# Mutational analysis of a minibinder against a LAMTOR4 protein

The target is late endosomal/lysosomal adaptor and MAPK and MTOR activator 4 (LAMTOR4) from Chromadorea.

Target sequence: MDSSFAFLSRIPDQTGYMVISDGAVIKSEGDLTNHDTLASSIMKILRIGAPLTSSIGESFESLTIAFSDYFFTISLSGPLTFIVKRKPAATPIETK

Starting binder: MSLLEELVEYLREFGEPRVRSLLSGPVEVTVTASSSSPAFRRVYAVLGALIALYIASEDQEEAERFIDRVVERVERFLRRR

Predicted complex (target, then binder):
Amino acid sequence: MDSSFAFLSRIPDQTGYMVISDGAVIKSEGDLTNHDTLASSIMKILRIGAPLTSSIGESFESLTIAFSDYFFTISLSGPLTFIVKRKPAATPIETK
Amino acid sequence: MSLLEELVEYLREFGEPRVRSLLSGPVEVTVTASSSSPAFRRVYAVLGALIALYIASEDQEEAERFIDRVVERVERFLRRR
């Protein structure tokens, strides 16, 4: 089980990830360790779109949510949902 | 299809300052989909914005209640067909 998600650990700028199956977090690491409330809220939001996927026969592959210093990717692959927090290697310049 | 329009209007009607500030600020939402349907992409862009609101919220319980109201409205709409 653990080795089947090793590709997430190899993402070069990831600082944490979650794997969700059937609404349950089956693996979490780094910044996202044990953030079950975050997982449940994200799945609740994604469930809003499920009828559209079903009724029009379309699907999404991923969402990217970019903040100024980091971003999250949320991906669907079969029965699994992957949530990855990534922080690109950029040194902030001090500002006032 | 009409679900997209209702969801977008729902966010507009709430007028939530934090949502408005978030969407006009530095947060960007990008959708990758197998379909080129603009309606599909707009729905998931709004869903991404809701996720961003939750992540950025300092009052996550309030954000959860807002999300619950959105879910309820979508479910009610689906009951009507």

Every structure described here, and every gain, loss or lack of change in binding, comes from computation rather than measurement.

1. The first variant carries V43P and Y44I, both in the binder's third helix. Val43 touches target Leu52, while Tyr44 lies against target Phe60 and Gly49 and hydrogen-bonds to the Gly49 backbone. Predicted binding is essentially unchanged, and the starting sequence remains the working design. Pro43 and Ile44 keep the Leu52 and Phe60 contacts. The hydrogen bond disappears, but binder Leu3 and Leu47 gain nonpolar contacts that may compensate.

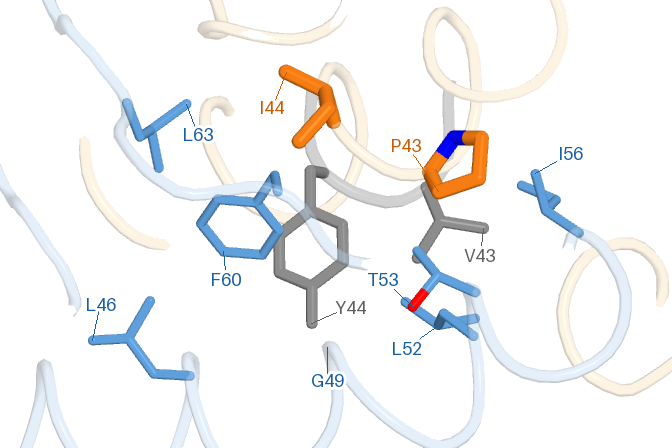
V43P and Y44I near target Gly49, Leu52 and Phe60, with old side chains gray, new ones orange and target residues blue. Only one of the repeated predictions is pictured each time, with dashes for its possible hydrogen bonds; the discussion ignores those that don't recur across predictions.

2. A33V alters a strand residue that only grazes target Ser59 and Glu61, and F40L replaces a third-helix ring lying against target Ile56 and Glu58 through Phe60. The pair is expected to enhance affinity and enters the working design. Val33 remains peripheral, but Leu40 gives up Phe60 and reaches target Leu52 and Thr53, and binder Ser34 gains a backbone hydrogen bond to target Glu61. The smaller leucine may let the strand settle, although neither mutation is tested alone.

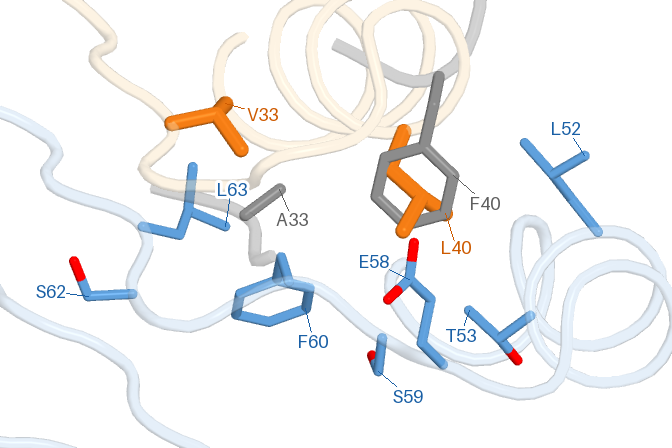
A33V and F40L with target Leu52, Thr53, Phe60 and Leu63.

3. Binder Thr30 pairs through its backbone with target Ala66, and helical Ala52 touches target Phe67. With T30Y and A52P, predicted binding is sharply reduced. Both contacts survive and Pro52 also reaches target Ile65, yet binder Tyr44 and Leu47 each lose a contact. Proline, lacking a backbone NH, may distort this part of the helix, though the tyrosine could contribute.

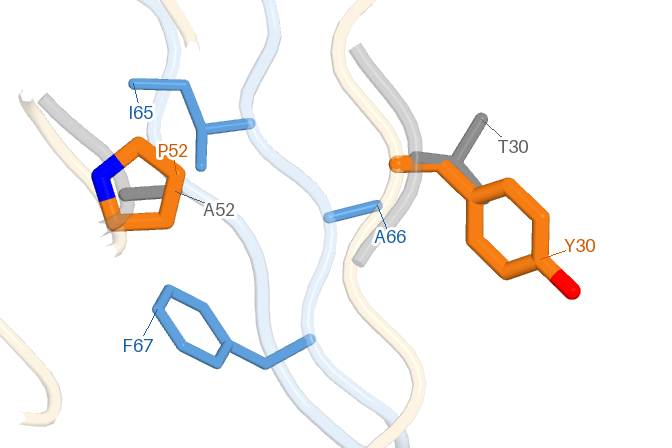
T30Y and A52P beside target Ile65, Ala66 and Phe67.

4. L4A shortens a first-helix residue with no lasting target contact, and S35A removes a hydroxyl from a strand residue against target Phe60. Predicted binding is improved, and both mutations are carried forward. Ala35 keeps its contact, Ala4 meets target Leu52, and binder Leu3 and Leu11 reach the target's helix. The first helix may now approach more closely, or a methyl group may suit Phe60 better than a hydroxyl.

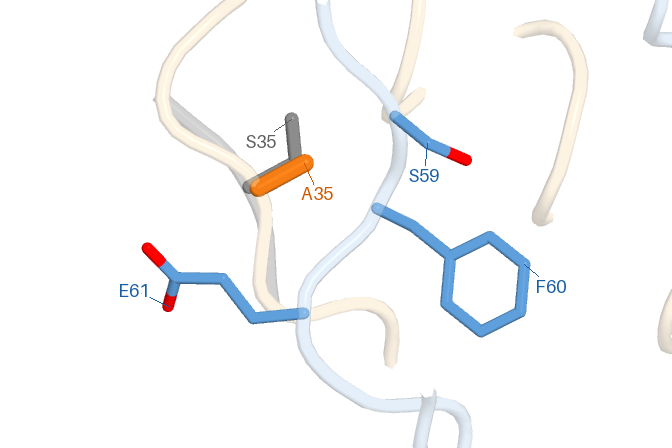
S35A next to target Ser59, Phe60 and Glu61.

5. A35I and L40T change the binder's alanine against target Phe60 and its leucine against target Leu52, Ile56, Glu58 and Ser59. A large drop in affinity is predicted, so the working design stands. Ile35 extends to Glu58 and Ser59, but Thr40 only brushes the target, and several first-helix contacts vanish. The short, polar threonine probably underfills its site, and isoleucine may crowd the loop.

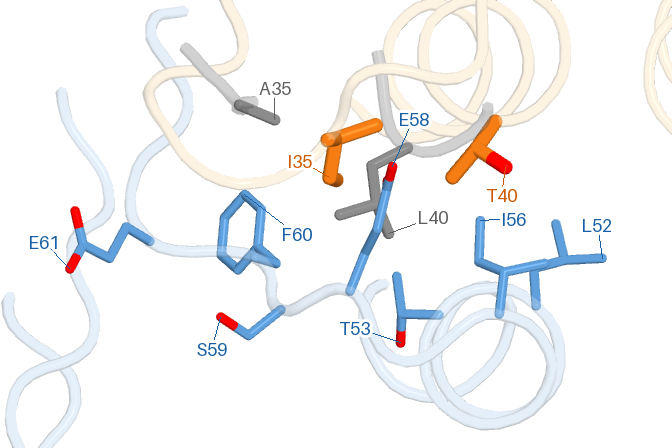
A35I and L40T with target Leu52, Ile56, Glu58 and Phe60.

6. V27M replaces a loop residue touching target Phe67, and G48W a third-helix glycine that scarcely reaches target Leu63 and Ile65. This variant is expected to reduce affinity greatly. Met27 makes no lasting contact, whereas Trp48 presses into a hydrophobic patch including target Ile42, Leu46, Phe60 and Ile74. Because first-helix contacts are lost, the bulky ring may be wedging the proteins apart.

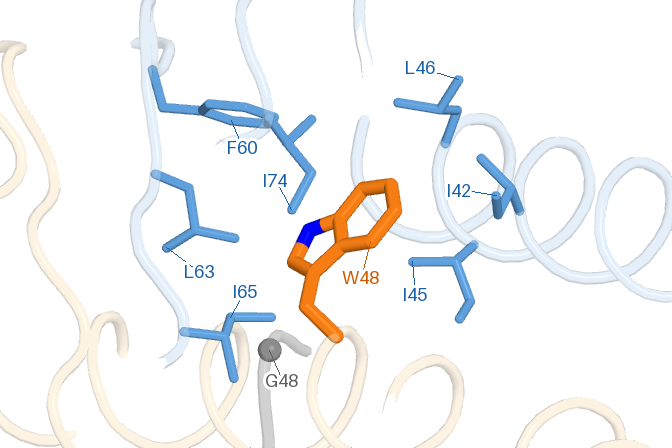
G48W among target Ile42, Ile45, Leu46, Phe60, Leu63, Ile65 and Ile74.

7. V46F changes a third-helix residue that makes no persistent contact with the target. Predicted binding is improved, and Phe46 joins the working design. It does not reach the target either, but binder Val33 now touches target Phe60, and binder Ser36 meets target Glu58 and hydrogen-bonds to the Gly57 backbone. Some contacts of binder Ala4, Leu11 and Val27 lapse. The benefit is presumably indirect, perhaps through repacking within the binder.

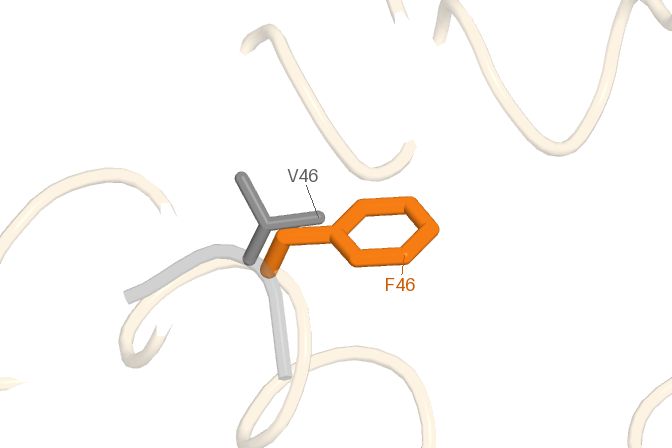
V46F, with no target residue near enough to be drawn.

8. S24G affects a second-helix residue not in steady contact with the target. S34R replaces a strand serine that pairs with the backbone of target Glu61 and Ser62 and also hydrogen-bonds to the glutamate. Predicted binding falls steeply. Arg34 keeps the pairing and forms a salt bridge with Glu61, but the new contacts of binder Val33 and Ser36 are lost. Glycine may also destabilize its helix.

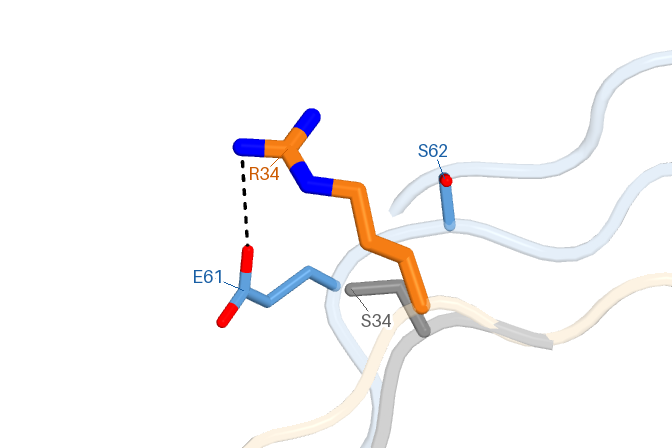
S34R beside target Glu61 and Ser62.

9. Here S34R accompanies F14E, in a binder loop with no lasting target contact; Ser34 again starts out bonded to target Glu61 and Ser62. The expected loss of affinity is large. The Glu61 salt bridge forms, while Val33 leaves target Phe60 and Ser36 releases target Gly57. Glu14 stays off the interface, where its charge might disrupt the binder's own packing.

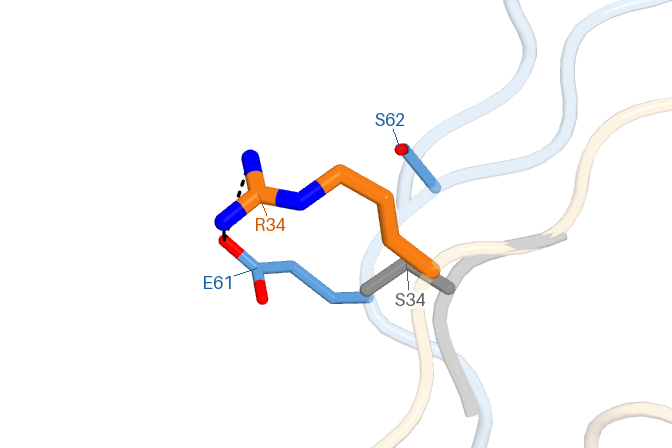
S34R with target Glu61 and Ser62, in the variant containing F14E.

10. R69E and V74A lie in the binder's fourth helix, where Arg69 has no steady target partner and Val74 touches target Ile48. Predicted binding is much reduced. Ala74 still reaches Ile48 and Glu69 gains no partner, but binder Leu3, Val33 and Ser36 lose contacts. These distant changes offer no direct explanation; the charge reversal or thinner packing may unsettle the fold.

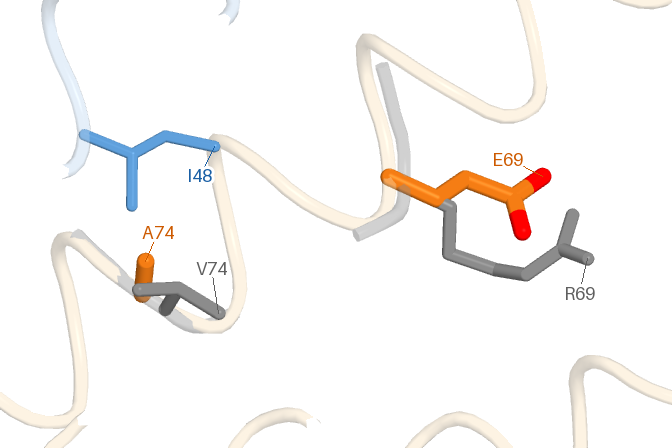
R69E and V74A, shown with target Ile48.

11. S21E, at a second-helix position without lasting target contact, is combined with S34R at the serine bonded to target Glu61 and Ser62. The combination is expected to reduce affinity. Glu21 finds no partner, and Arg34 retains only backbone pairing. The serine's hydrogen bond thus goes unreplaced, which may contribute to the decline.

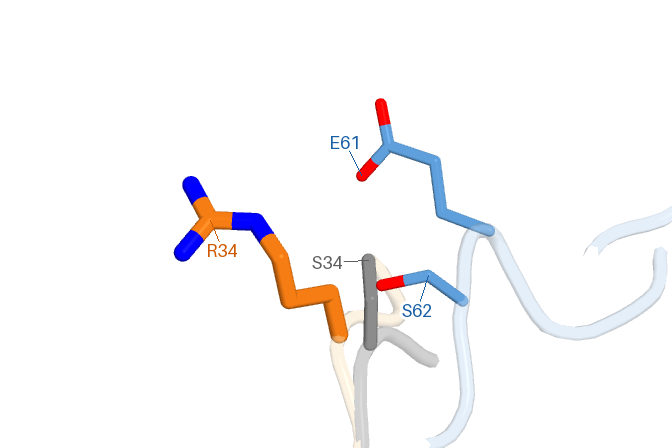
S34R near target Glu61 and Ser62, in the variant containing S21E.

12. S34R and V74A together alter the binder's contacts with target Glu61 and Ile48, respectively. Predicted binding is reduced. Arg34 lies along Glu61 in a salt bridge and Ala74 keeps Ile48, but the Val33 and Ser36 contacts lapse. The decline is smaller than in variant 10, hinting that R69E was costly there.

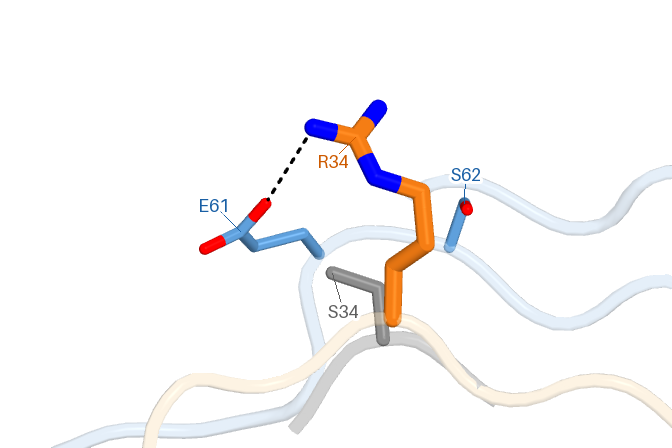
S34R at target Glu61 and Ser62, in the variant containing V74A.

13. E28P changes a loop residue that lightly touches target Ala66, while S34R again replaces the serine bonded to target Glu61. Lower affinity is predicted. Pro28 only skims target Ala66 through Ser68, and Arg34 forms its salt bridge. Neither appears to offset the loss of the Val33 and Ser36 contacts.

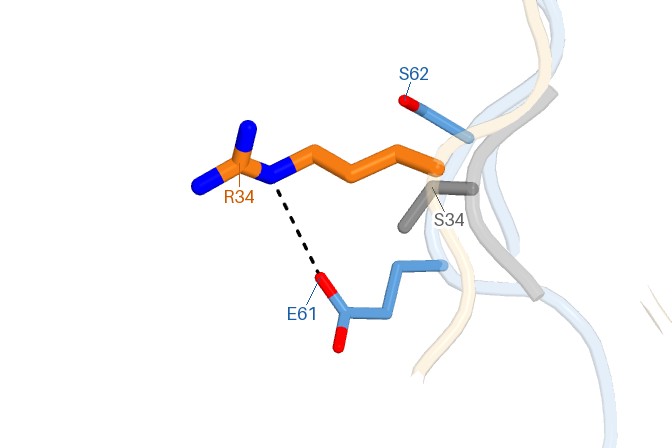
S34R alongside target Glu61 and Ser62, in the variant containing E28P.

14. S34R alone now replaces the serine paired with target Glu61 and Ser62. Predicted binding is reduced, so arginine suffices to cause a decline. Backbone pairing persists without a salt bridge, and binder Val33 and Ser36 again lose contacts. With or without a bridge, the long side chain seems to disturb the end of the strand. The steeper falls in variants 8 and 9 probably reflect the accompanying mutations.

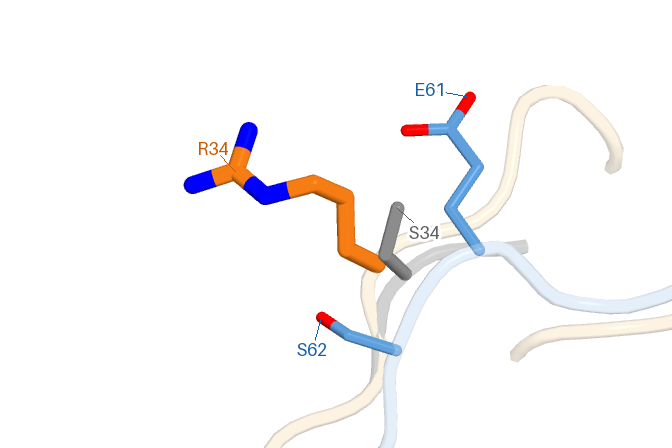
The single mutation S34R with target Glu61 and Ser62.

15. T32S and S34T exchange similar residues in the binder strand, where Thr32 pairs with target Thr64 and Ser34 with target Glu61 and Ser62. The pair is expected to reduce affinity severely. Backbone pairing holds, but Thr34 moves its additional hydrogen bond from Glu61 to Ser62, and the Val33 and Ser36 contacts disappear. Serine at 32 may weaken the strand, or threonine at 34 may fit poorly.

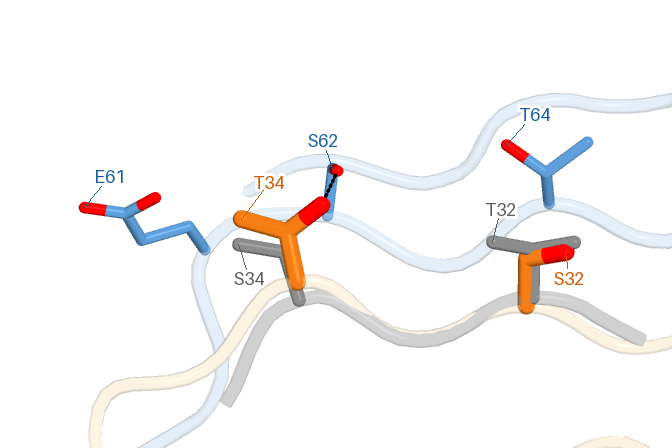
T32S and S34T opposite target Glu61, Ser62 and Thr64.

16. V8A trims a first-helix residue with no persistent target contact, and S34R replaces the serine bonded to target Glu61. Predicted binding is reduced, much as with S34R alone. Binder Ala4 and Leu7 reach target Leu52 and the salt bridge forms, but these gains apparently cannot replace the lost Val33 and Ser36 contacts.

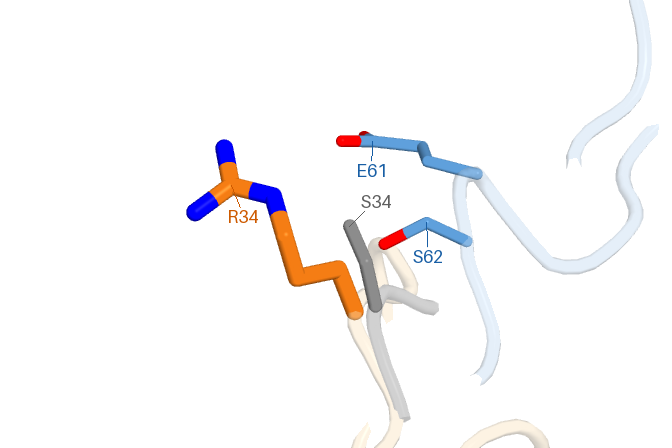
S34R facing target Glu61 and Ser62, in the variant containing V8A.

The best design overall is variant 7, carrying L4A, A33V, S35A, F40L and V46F. Its predicted binding is greatly improved over the start, and its interface is modelled with confidence.

Final binder: MSLAEELVEYLREFGEPRVRSLLSGPVEVTVTVSASSPALRRVYAFLGALIALYIASEDQEEAERFIDRVVERVERFLRRR

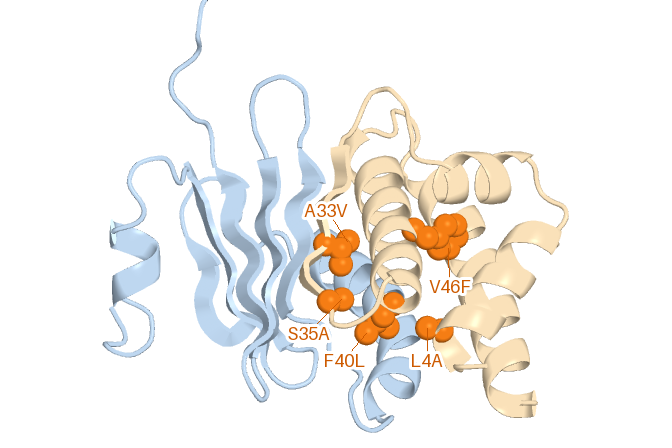
The final complex, with the target pale blue, the binder pale orange and side chains that differ from the start as orange spheres.

The predictions favor a binder that pairs with the target's strand while covering the adjacent hydrophobic surface. Binder Thr30, Thr32 and Ser34 supply backbone hydrogen bonds along target Glu61 through Ala66. Serine is preferred at 34, and small Ala35 suits target Phe60, while Ser36 and Ser37 hydrogen-bond to the target loop around Glu58.

The third helix supplies mostly hydrophobic side chains: Leu40 and Val43 for target Leu52, Leu47 and Ile51 for target Ile45 and its neighbors, and Tyr54 and Ile55 for target Leu38. Phe46 appears to help indirectly. At the rim, acidic binder Asp68 and Glu75 complement target Lys44 and Arg47, though neither is varied here.

The clearest mutation to avoid is S34R, despite the neighboring glutamate. Paired mutations also caution against bulk at binder positions 35 and 48, a short polar residue at 40, proline at 52, and even conservative swaps at 32 and 34. Changes away from the interface deserve equal care, since they can shift predicted binding in either direction.